A tryptophan set in a loop, between a proline and two glycines, is the landmark of this site on a DUF4186 domain-containing protein. Nearby helices and loops add arginines, histidines and hydrophobic side chains.

The target sequence is: MHEQPTEEVRAVVQRITGYRFRSRFHLRRHEQAIVARDGMKLIRIHAADLLGARLAPAYPRNDGKQTPWGGHPVFRAQHATGTCCRGCLYRLHGIATGRALTAAELDYVCDVVCCWIGMEMADGPAVSPPPVPRRRSARGSGQGTLF

The starting minibinder, 94 residues long, is: MKITKIKIDLKNKIGKAKLTYDNGEEKILNVNGKPQKYKEMVFFDAVDEDGIEYQLYYDKADEEVFYLIDIENDDEYEVIVDDPGTAIVFKIRQ

Predicted starting complex, target first:
């Protein structure tokens, strides 16, 4: 269920995003469009799924390099708030490595990520769609490799 | 210096991309052929010859629009794919 962030979560997010390295991260237009399309309730569900699978295990696969740098608002938020790997989670949030996250810890990380996304949406400019490529949709044709 | 073009060579299954800059300089990226996926999104890690890291990604739902992240310089480019396999890169604002 969507809830407003606590004062404690808001303070943590503001402190971490004040660090030089973390202050550079902002939602891009296409990420803002995902938030606008899905709404914060669904974004939180996605955050719980992503973080539960990718961050919560005691020894996440490829920890430190497993969070994409952008594309989805949760991924961008993870880099902005230091919730992108277990090492960052320990250093910036005091959550121990070497064991799976508890349900309460996963909930806290979801709160942190969603708080940052909410702050970015409140301060962001109006969302514009990206330019449409001139060729036919590669997906629609089923031809060619996108990569 | 800004990237103005990216050409992706998919014929050899080696995963290479060539970046062209506004001063005419060129750079080769080795693209990791084993992408990460989440829902309709696909993410490829890439490195240049000096070990500088990049990431390419696209969203299948967003059709034919690709993004290149220059991780070290905090730049993100919108890539418009042109036939046959040539891409022109535009820098996305911010």

All structures and binding effects here are computed predictions, not experimental measurements.

The binder meets the target mainly through its strands, reaching from the target's H46 and R54, across the W69 loop, to R28. Each design is built on the running best, initially the starting sequence, and compared with it.

## Design 1: Y58N and D83E

The binder's Y58, on strand 6, rests against target F147, while D83, on strand 8, has no lasting contact. Looking at Y58N with D83E, the predicted binding verdict is neutral. Neither new residue holds a target contact, so the F147 packing seems dispensable. The starting design remains the running best.

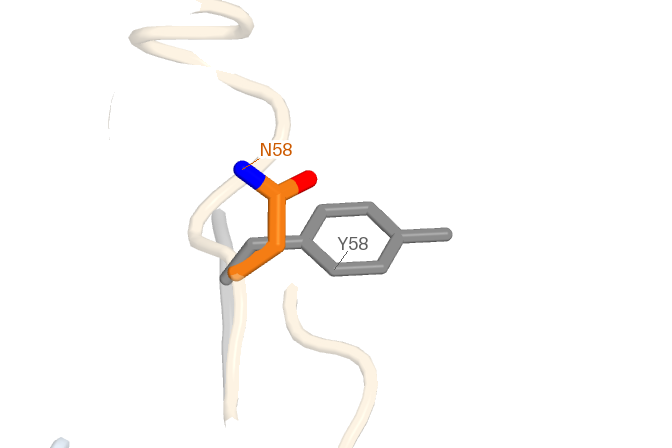
Y58N with the old binder overlaid on the new pose, the old side chain gray and the new orange; target residues, blue in other close-ups, are too distant to appear. Only one of the repeated predictions is pictured each time, with dashes for its possible hydrogen bonds; only those that persist from model to model count as bonds in the text.

## Design 2: D74N

On strand 8, the binder's D74 forms a salt bridge with target R28. In the D74N variant, predicted recognition of the target is better. The pose shifts: N74 lies against target R24 and hydrogen-bonds to its backbone, while its own backbone bonds to R28. Unlike a carboxylate, an amide can donate hydrogen bonds, which may explain the gain. D74N is carried forward.

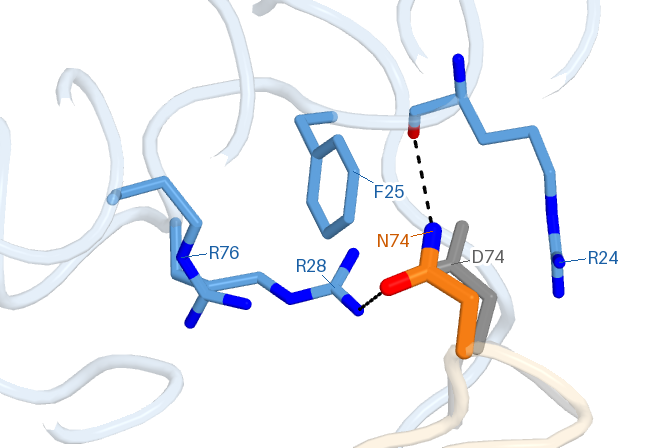
D74N beside target R24, F25, R28 and R76, with the old binder overlaid on the new pose.

## Design 3: E64P and D82Q

The binder's loop residue E64 grazes target R139, and D82, on strand 8, has no regular target partner. For modelled binding, this pair is beneficial. P64 only brushes target Q143 and Q82 stays clear, so contacts do not explain the gain. Proline might stiffen the loop, but neither replacement is tested alone. Both are kept.

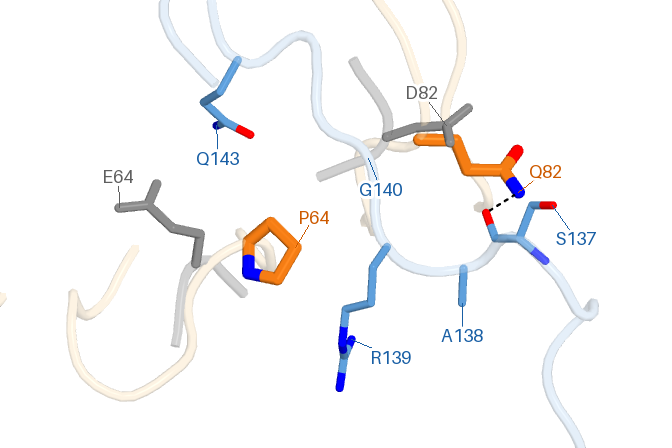
E64P and D82Q, with target residues including R139 and Q143.

## Design 4: Y38D

The binder's Y38, on strand 4, nestles against target L50, H72 and F75. Y38D makes predicted binding much weaker. No reliable pose emerges, plausibly because a short, charged side chain cannot cover this largely hydrophobic patch and is costly to bury. Y38 stays.

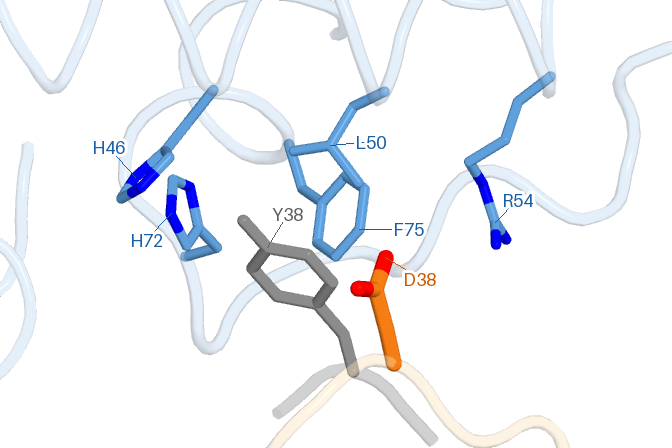
Y38D among target H46, L50, R54, H72 and F75.

## Design 5: Y57L

On strand 6, the binder's Y57 hydrogen-bonds to target H30 and lies against H30, G70 and G71. The Y57L variant's computed affinity is lower than that of the running best. Leucine scarcely reaches these residues, although binder Q36 gains a bond to the target's K65 backbone. Glycines leave backbone exposed, which probably suits a flat ring better than a shorter, branched side chain. Y57 is retained.

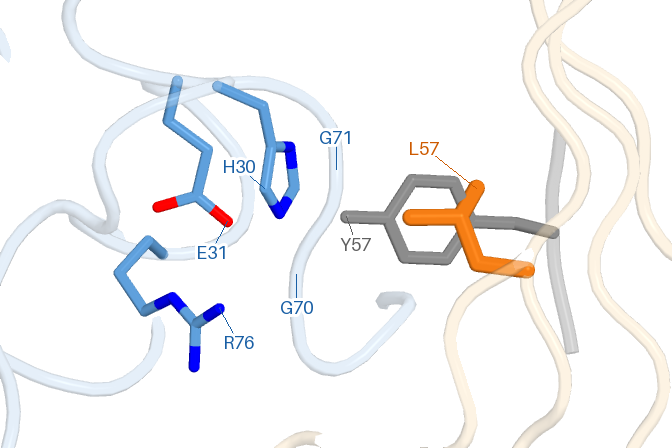
Y57L near target H30, G70 and G71.

## Design 6: Y38F and L56R

The binder's Y38 covers target L50, H72 and F75, whereas L56, on strand 6, has no sustained contact. Under these replacements, predicted affinity moves sharply downward. F38 keeps the same partners and R56 finds none, but binder M41 and N74 lose their packing against target H72 and R24, respectively. The missing hydroxyl could matter, or arginine could disturb the binder's fold; this design cannot separate the two. Neither is kept.

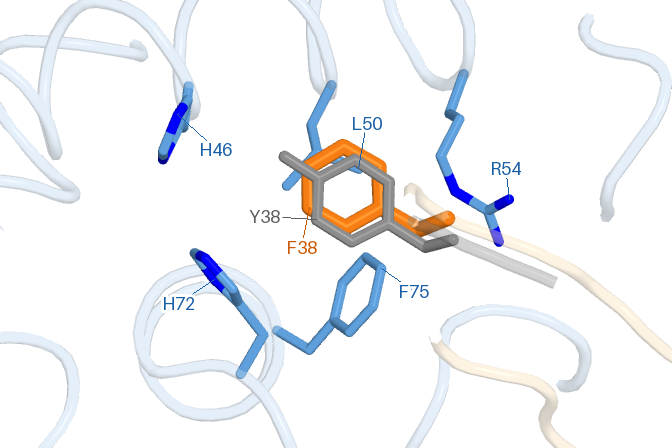
Y38F facing target L50, H72 and F75.

## Design 7: Y67F

The binder's Y67, on strand 7, leans on target H30. For Y67F, the computed verdict is neutral. Phenylalanine still meets H30, suggesting that the ring matters more than its hydroxyl, though some contacts elsewhere lapse as the pose shifts. The running best is unchanged.

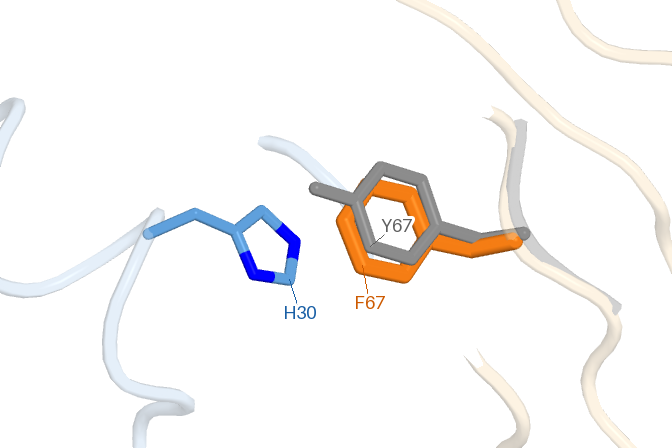
Y67F beside target H30, with the old binder overlaid on the new pose.

## Design 8: N73S and F90K

The binder's loop residue N73 lightly touches target R24, and F90, on strand 9, skims target V132. In this variant, modelled recognition of the target is better. S73 still only grazes R24, and K90 has no steady partner. In the shifted pose, binder Y57 gains a hydrogen bond to the target's G71 backbone, and binder E76 is no longer close to the like-charged target E31. The benefit may therefore be indirect, and cannot be assigned to either replacement. Both are carried forward.

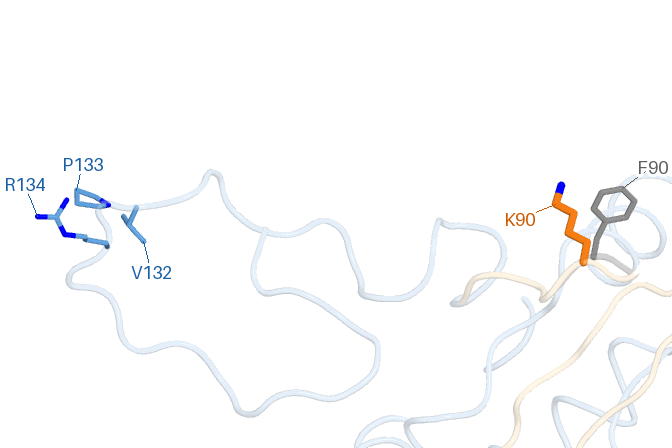
F90K with target V132, P133 and R134.

## Design 9: F43M and I92N

On strand 5, the binder's F43 sits against target P68 and F75, while its loop residue I92 brushes target R28 and H30. For predicted binding, the pair is strongly detrimental. M43 keeps both partners and N92 grazes R28. Despite new contacts elsewhere, binder Y38 loses target F75, and Y57 loses its bond to G71. A rigid ring at 43 may organize neighbouring contacts, but I92N could also be responsible. Both are dropped.

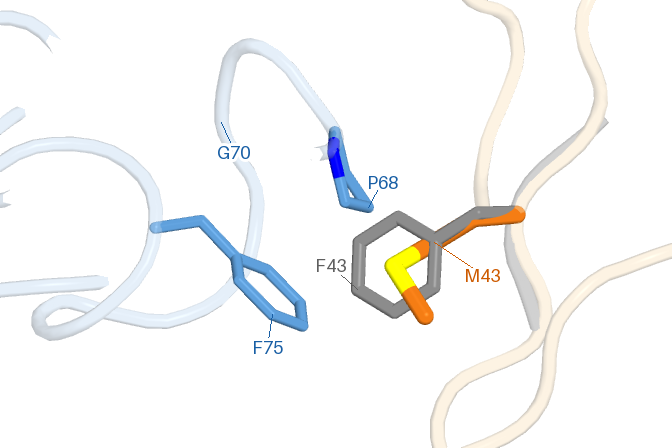
F43M near target P68, G70 and F75, with the old binder overlaid on the new pose.

## Design 10: Q55W and Q94F

The binder's Q55, on strand 6, lies against target P68 and hydrogen-bonds to the W69 backbone. Its terminal Q94 just reaches target R28. Together, these replacements make expected binding much weaker. The model gives no dependable pose. Tryptophan may crowd the target loop and forfeit glutamine's bond, although its effect is not isolated from that of Q94F. Both glutamines stay.

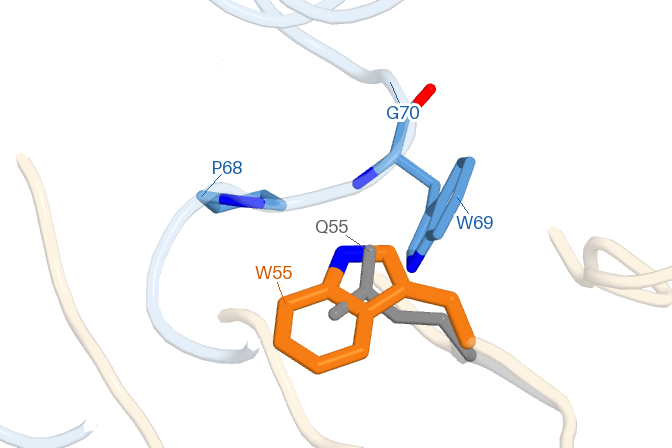
Q55W overlaid on the earlier design's pose, with target P68, W69 and G70.

## Design 11: K39H

From a binder loop, K39 both touches and hydrogen-bonds to target H46. Compared with the running best, the K39H variant has lower predicted affinity. Histidine keeps the packing but loses the bond, perhaps because it lacks lysine's flexible reach. A new salt bridge between binder E53 and target K65 apparently does not compensate. K39 remains.

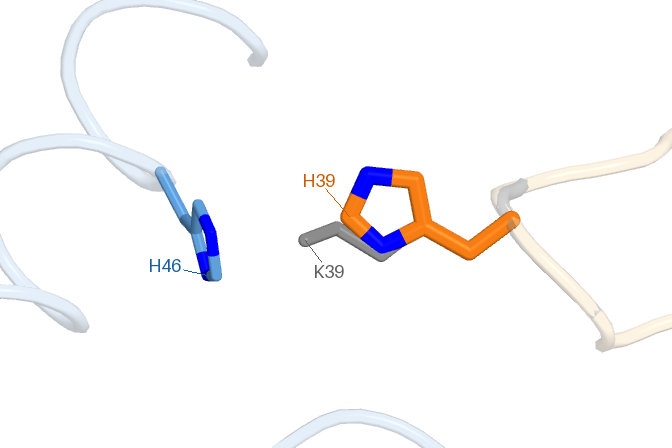
K39H beside target H46.

## Design 12: K39L and F43Y

The binder's K39 bonds to target H46, and its F43 contacts target P68 and F75. Under K39L with F43Y, computed affinity moves downward. L39 rests on target H46 and H72 without a hydrogen bond, while Y43 keeps its packing and adds a bond to the target's G70 backbone. Binder K37 loses its backbone bond to target R54, and Y38 parts from H72. As with K39H, losing the H46 bond may contribute, though F43Y could too. Neither is adopted.

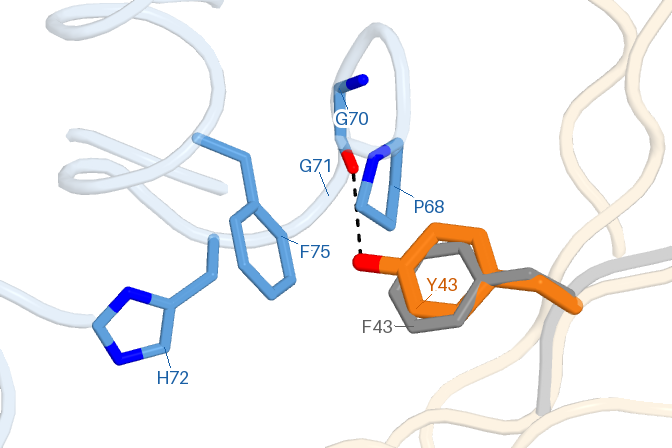
F43Y near target P68, G70 and F75, with the old binder overlaid on the new pose.

## Design 13: I71S

The binder's loop residue I71 presses against target W69. Looking at I71S, the predicted verdict is unfavorable. Serine still touches W69, but probably offers the broad ring too little hydrophobic surface. The binder also loses hydrogen bonds from K37 to target R54 and from Y57 to target G71, and its E76 again approaches target E31. I71 stays.

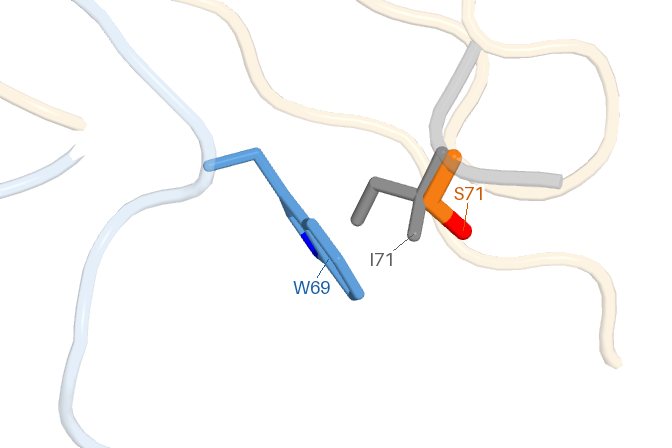
I71S against target W69, with the old binder overlaid on the new pose.

## Design 14: Y67N

The binder's Y67 ring lies against target H30. In the Y67N variant, predicted recognition is poorer. N67 leaves H30 and hydrogen-bonds to target R134 instead, while binder M41 loses target H72 and Y57 loses its G71 bond. Since phenylalanine is tolerated here, the missing ring is the likely cause. The replacement is set aside.

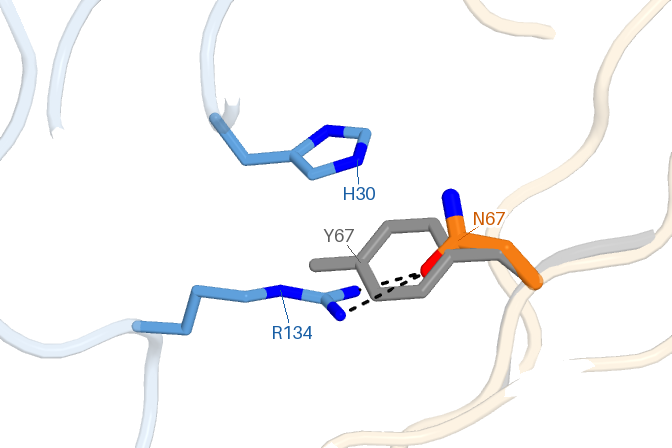
Y67N with target H30 and R134, the old binder overlaid on the new pose.

## Design 15: L19V

The binder's L19, on strand 2, has no persistent contact with the target. For modelled binding, L19V is neutral. Valine makes no such contact either, consistent with a conservative replacement outside the interface. The running best keeps L19.

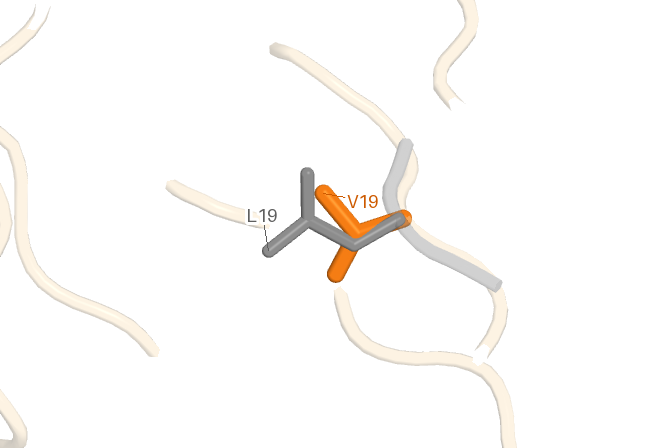
L19V, with no target residue near enough to draw.

## Design 16: Y67N and N74Y

The binder's Y67 contacts target H30. Its N74 fits against target R24 and F25, bonding to the R24 backbone and, through its own backbone, to R28. The two replacements make predicted binding far weaker, and no trustworthy pose results. Because Y67N alone costs less, N74Y probably adds harm, perhaps by forcing a bulky ring into a space suited to a small amide. Neither is kept.

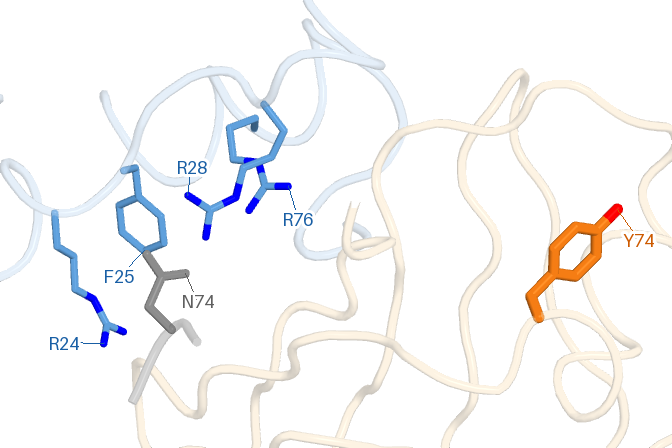
N74Y overlaid on the earlier design's pose, with target R24, F25, R28 and R76.

## What the target wants

The overall best is design 8, which carries E64P, N73S, D74N, D82Q and F90K. It has a confidently modelled interface and is predicted to bind far better than the start.

Its sequence is: MKITKIKIDLKNKIGKAKLTYDNGEEKILNVNGKPQKYKEMVFFDAVDEDGIEYQLYYDKADEPVFYLIDIESNDEYEVIVQDPGTAIVKKIRQ

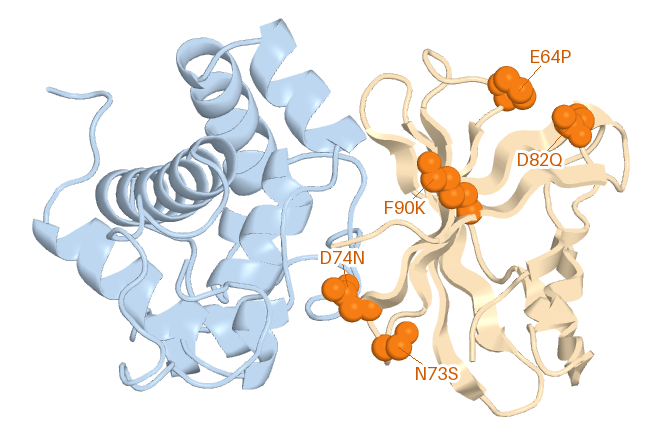
The final complex, with the target pale blue, the binder pale orange and side chains that differ from the start as orange spheres.

The predictions favor aromatic binder residues across the site: tyrosine at 38 against target L50, H72 and F75, tyrosine at 57 spanning target H30 and the glycines, and tyrosine or phenylalanine at 67 against H30. Target W69 prefers a hydrophobic partner such as isoleucine at 71. Binder F43 and Q55 also look worth preserving, although that evidence comes only from paired replacements.

Around this core, the predictions favor well-placed hydrogen bonds: lysine at 39 for target H46, and asparagine at 74 for the target's R24 backbone, even at the cost of a salt bridge. They argue against a short charged residue at 38, loss of the rings at 57 or 67, a small polar residue at 71, and probably bulk at 55 or 74.